The target was a Fis family transcriptional regulator from Oxalobacteraceae.

Target sequence: MKKPRNKKYRPRPVGAAGGLSVVAKCFARGEDAAPLNDGQLQDLGLAYWLNLEQLRSGAATEEAWSVVVTALNIGMALAESGVGVDHEQTFTGALAGAFRAKTRSARTKNFRLDGDAMRDIQAALAVHDQQMEIASRAQIVEAMNLVRQRVDEGHVYKDAA

Starting binder sequence: METLSEKVIEELESGKFTKNFARNVFLALQDEDAYSKILEKLRKLAKKNKFSVILYLLKKLKL

All structures and outcomes described here were computed, and none was measured in the laboratory.

For A22M, the model expected binding to fall sharply relative to the parent (the best design so far, here the starting binder). Ala22, in the binder's second helix, had rested against target Gly45, Leu46 and Trp49. With methionine, no reliable complex was predicted. The longer hydrophobic side chain may have fitted this close approach poorly.

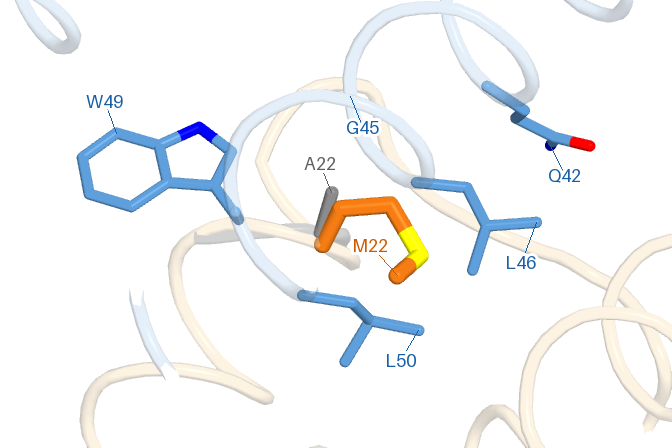
A22M is shown near target Gly45, Leu46 and Trp49, with the old side chain in gray, the new one in orange and target residues in blue. The close-ups each come from a single predicted structure, whose polar contacts are dashed; the text follows the consensus of the predictions, so the two can differ.

L29R was predicted to reduce affinity greatly compared with the parent. Leu29, further along the same binder helix, had lain against target Glu53. Although arginine could in principle pair with that glutamate, the model could not place the binder with confidence.

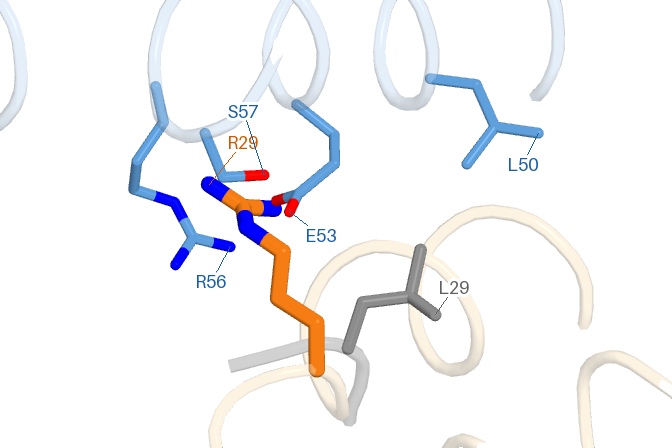
L29R is overlaid on the parent's pose beside target Leu50, Glu53 and Arg56.

The complex bearing L29Q was likely much looser than the parent's. Glutamine is neutral, yet it too left the binding mode uncertain. This suggested that losing leucine's nonpolar contact with target Glu53 mattered even when no charge was added.

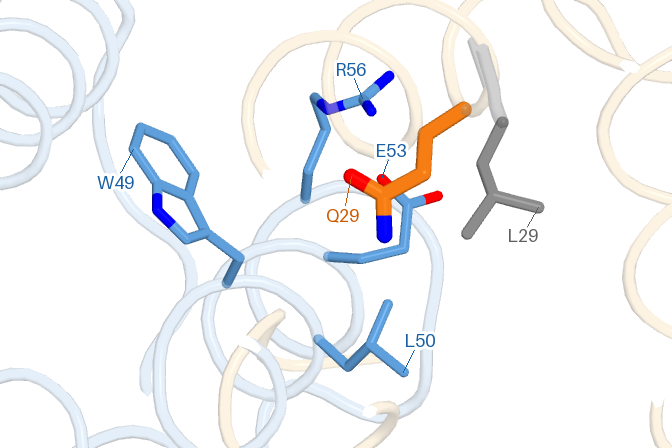
L29Q is overlaid on the parent's pose beside target Trp49, Leu50 and Glu53.

With L29K, binding was expected to drop steeply, and again no dependable pose emerged. All three polar replacements for binder Leu29 had fared alike, implying that the position needed a hydrophobic side chain despite its acidic neighbor on the target.

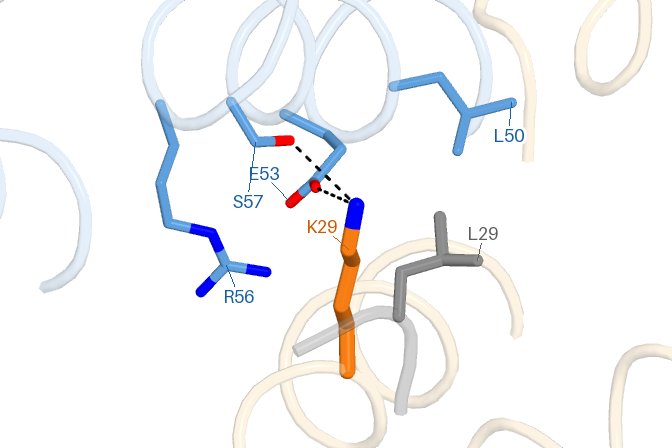
L29K is shown with target Glu53, Arg56 and Ser57.

A22L was predicted to weaken affinity severely. Branched leucine replaced the methyl group that had faced target Gly45, Leu46 and Trp49, and the model found no convincing arrangement. As with methionine, extra hydrophobic bulk appeared unsuited to this site in the starting binder.

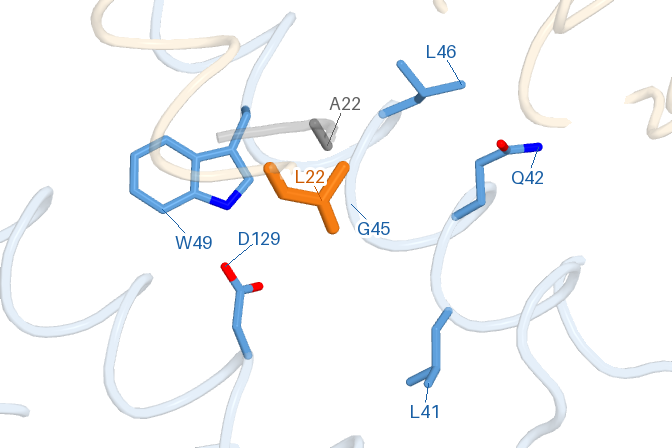
A22L is shown with target Gly45, Leu46 and Trp49.

The binder carrying R23F likely formed a far looser complex than the parent. Arg23, in the binder's second helix, had leaned on target Trp49, whereas the phenylalanine variant had no well-defined pose. A rigid, nonpolar ring may have been a poor substitute for a flexible chain with a polar tip.

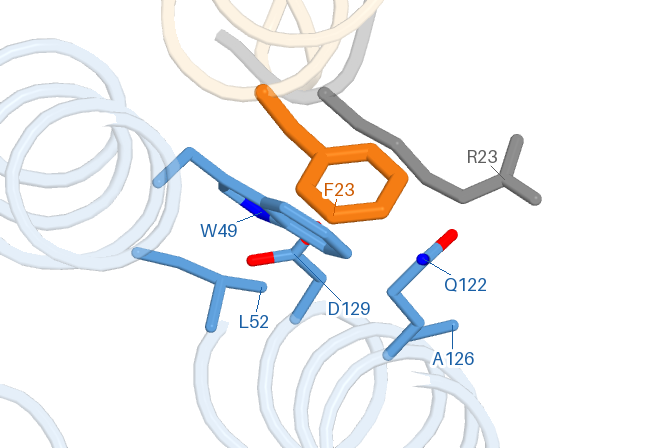
R23F is overlaid on the parent's pose near target Trp49, Ala126 and Asp129.

For F51S, the model expected binding to rise. Phe51, in the loop before the binder's fourth helix, had only grazed target Asp43, and serine made no consistent contact of its own. Elsewhere, the backbone of binder Leu29 gained a hydrogen bond to target Arg56. The benefit was probably indirect, with removal of the ring perhaps letting the binder settle differently. This design became the parent.

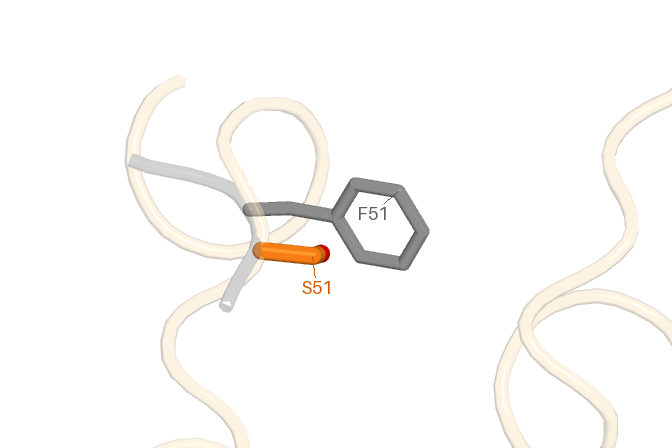
F51S is shown with the earlier binder overlaid on the new pose and no target residue close enough to be drawn.

Y56F was predicted to preserve affinity. In the parent, Tyr56 of the binder's fourth helix lay against target Leu46, Ala47 and Leu50, and phenylalanine kept all these contacts. The hydroxyl seemed dispensable in this pose. The swap was not retained.

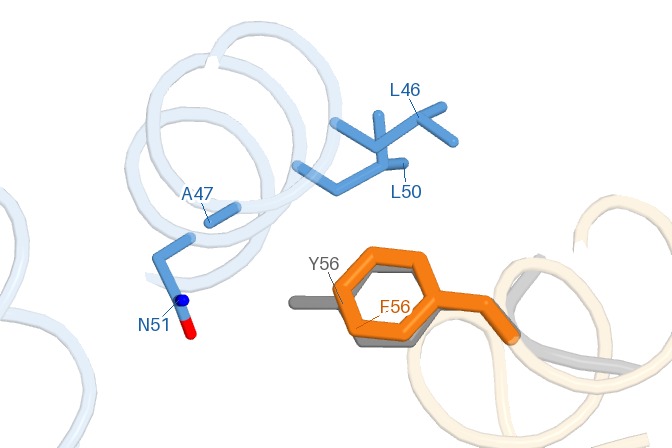
Y56F is shown with target Leu46, Ala47 and Leu50.

The complex with V53Y was likely much tighter than the parent's. Val53, also in the binder's fourth helix, had touched target Leu46. Tyrosine instead reached target Val22 and Ala47 and formed a hydrogen bond to target Asn51. The binder shifted, bringing its Leu42 and Ile54 onto target Leu46 and letting its Ser51 hydrogen-bond to target Asp43. Binder Tyr56 left target Leu46 and Leu50, and the backbone bond from binder Leu29 to target Arg56 was lost. The new packing and hydrogen bonds apparently outweighed these losses, and V53Y was carried forward with F51S.

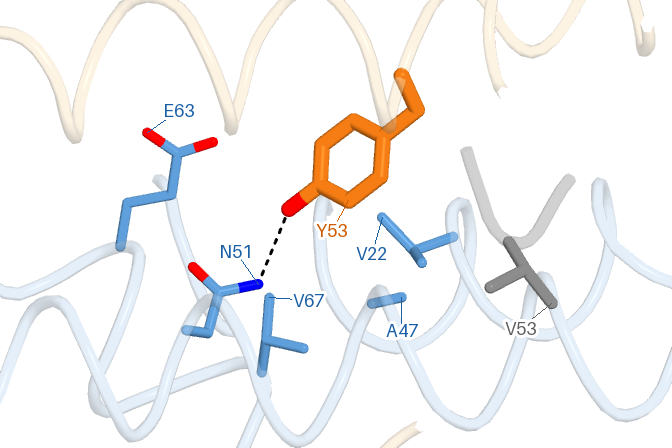
V53Y is shown with target Val22, Ala47 and Asn51, with the earlier binder overlaid on the new pose.

With Y35R, binding was expected to strengthen. Tyr35, in the binder's third helix, had made only marginal contact with target Glu53. Arginine formed a salt bridge with that glutamate and a hydrogen bond to target Ser57, which presumably more than offset its closeness to the positively charged target Arg56. Unlike arginine at binder position 29, it engaged Glu53 while leaving Leu29 in place. This design became the new parent.

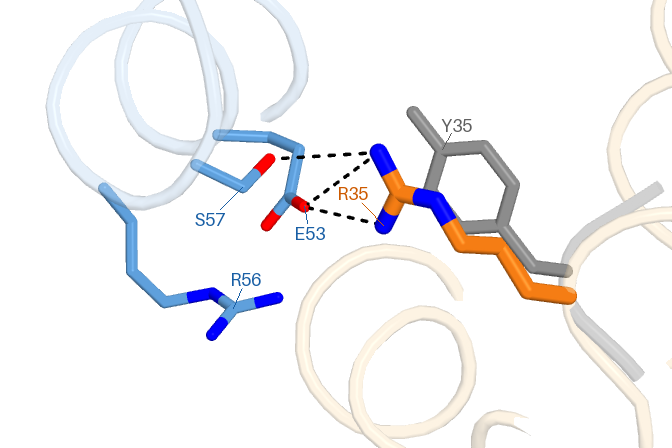
Y35R is shown with target Glu53, Arg56 and Ser57.

Y53F was predicted to reduce affinity greatly. Without the hydroxyl, binder residue 53 lost its hydrogen bond to target Asn51 and moved from target Val22 and Ala47 to Leu46. The pose changed, separating binder Phe21 from target Gln42 and binder Leu42 from target Leu46. New contacts, including those of binder Tyr56 and Lys60 with target Leu50, did not compensate. Since both valine and phenylalanine ended up at target Leu46, the hydroxyl probably anchored the favored pose. Tyr53 was kept.

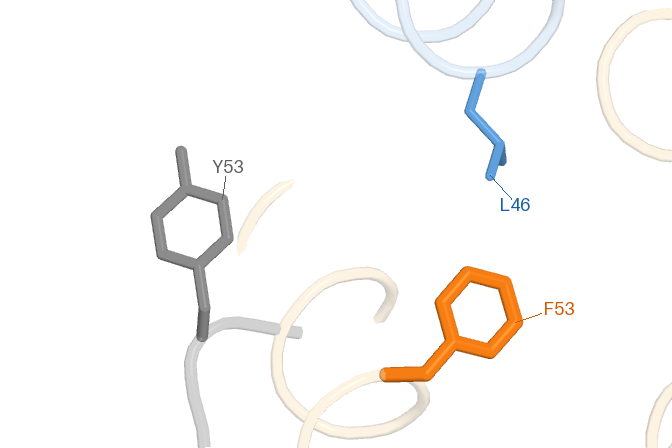
Y53F is shown with target Leu46, with the earlier binder overlaid on the new pose.

The complex bearing R23Q was likely no different in strength from the parent's. Glutamine rested on target Trp49 as arginine had, so a positive charge seemed unnecessary. A flexible polar chain may have been what phenylalanine failed to supply, although that swap was made in an earlier parent. R23Q was not adopted.

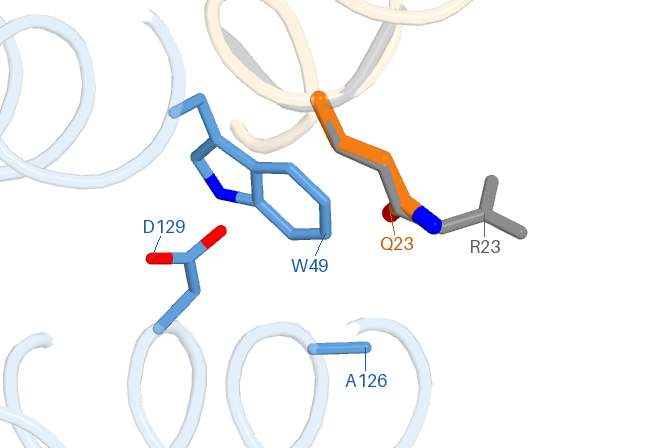
R23Q is shown with target Trp49, Ala126 and Asp129.

For N49H, the model expected binding to hold. Asparagine and histidine at this position in the binder's third helix both merely brushed target Gln42, consistent with a peripheral role. Binder Leu57 lost contact with target Ala47 at no evident cost, and the parent was unchanged.

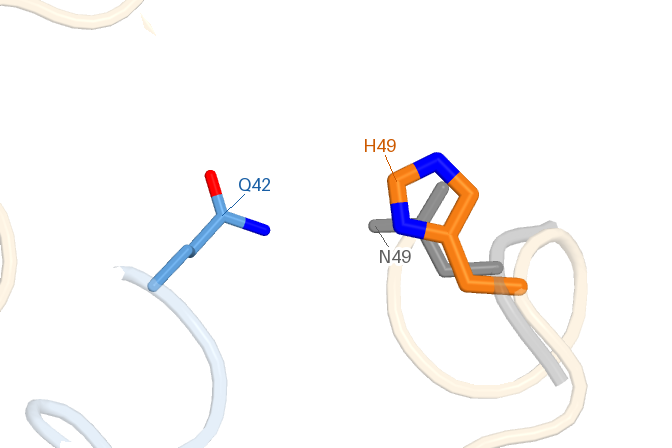
N49H is shown with target Gln42.

F21L was predicted to leave affinity about the same. Phe21, in the binder's second helix, had spanned target Gln42 and Leu46. The smaller leucine reached only Gln42, while binder Phe17 gained contact with target Asp38. That exchange may have balanced out, and the swap was set aside.

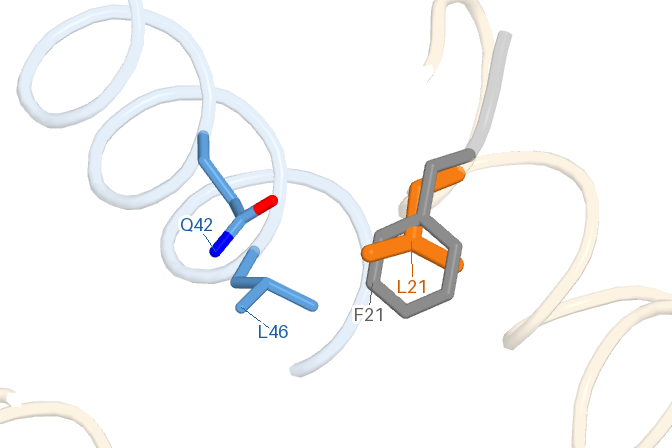
F21L is shown with target Gln42 and Leu46.

The binder with L57I likely bound about as tightly as the parent. Leu57, in its fourth helix, had contacted target Ala47, Leu50 and Asn51. Isoleucine kept Ala47 and Leu50, while binder Lys19 lost contact with target Glu133. Preserving the nonpolar packing seemed sufficient, but Leu57 stayed in the parent.

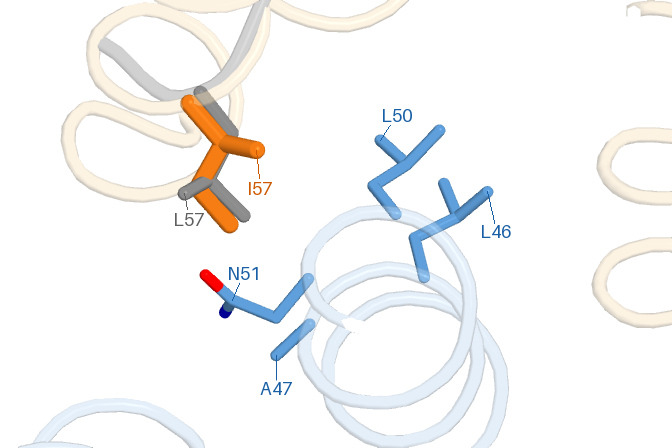
L57I is shown with target Ala47, Leu50 and Asn51.

With A22K, binding was expected to remain level. Lysine kept alanine's contacts with target Gly45, Leu46 and Trp49 and added Gln42, while binder Val25 closed on target Leu46. Size alone therefore could not account for the methionine and leucine results. Lysine's charged tip may have turned toward solvent, or the three swaps acquired since then may have made the site more forgiving; these designs did not separate the possibilities. Ala22 was retained.

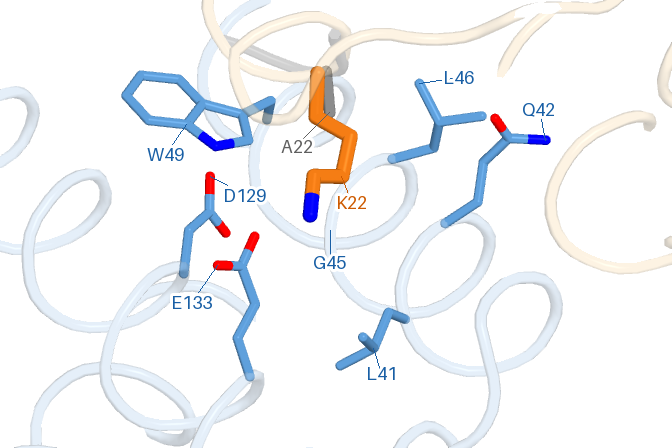
A22K is shown with target Gln42, Gly45, Leu46 and Trp49.

V25F was predicted to lower affinity sharply. Val25, in the binder's second helix, had sat at the fringe of contact with target Leu46 and Leu50. Phenylalanine pressed against Leu50, and the binder moved. Binder Phe21 left target Gln42, binder Leu42 left target Leu46, and the hydrogen bond between binder Ser51 and target Asp43 broke. Gains elsewhere, including contact between binder Tyr53 and target Leu46, did not make up for this. The ring was probably too large for the favored pose, and the swap was rejected.

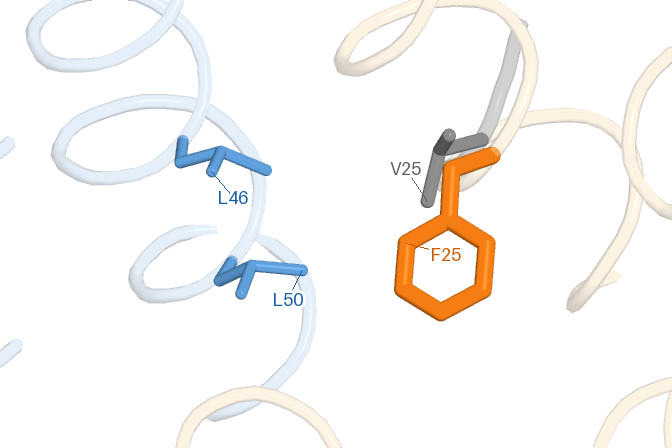
V25F is shown with target Leu46 and Leu50.

The best design overall combined F51S, V53Y and Y35R. It had a confidently modelled interface and was predicted to bind far more strongly than the starting binder.

Final binder sequence: METLSEKVIEELESGKFTKNFARNVFLALQDEDARSKILEKLRKLAKKNKSSYILYLLKKLKL

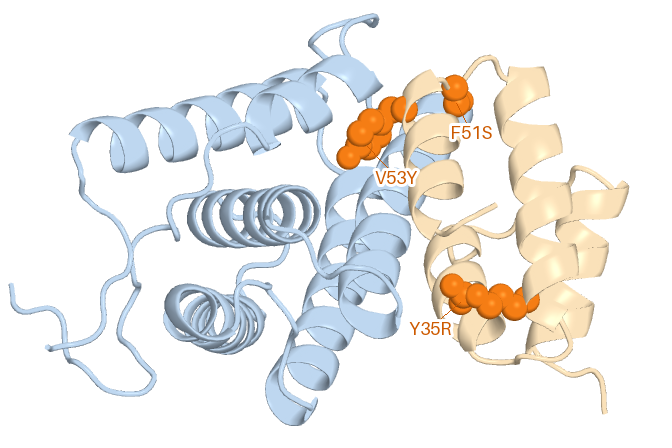
The final complex is shown with the target in pale blue, the binder in pale orange and the side chains that differ from the start as orange spheres.

The predictions favored a binder that covered the target's helical surface around Leu46, Ala47, Trp49 and Leu50 with closely fitted, mostly hydrophobic side chains. Binder Phe21, Ala22, Leu42, Ile54, Leu57, Leu58 and Leu61 contributed to this layer, as did Phe26, which was never swapped. Polar anchors completed the interface. Tyrosine at binder position 53, with its hydroxyl bonded to target Asn51, gave the largest predicted gain. Arginine at binder position 35 paired with target Glu53 and Ser57, and serine at binder position 51 reached target Asp43 in the final pose.

The model also favored keeping binder position 29 hydrophobic, position 25 small and position 23 flexible and polar. It tolerated leucine at 21, lysine at 22, histidine at 49, isoleucine at 57 and, in an earlier pose, phenylalanine at 56, none with a clear benefit. It disfavored polar residues at 29, phenylalanine at 23, 25, 51 or 53 and, at least in the starting binder, methionine or leucine at 22.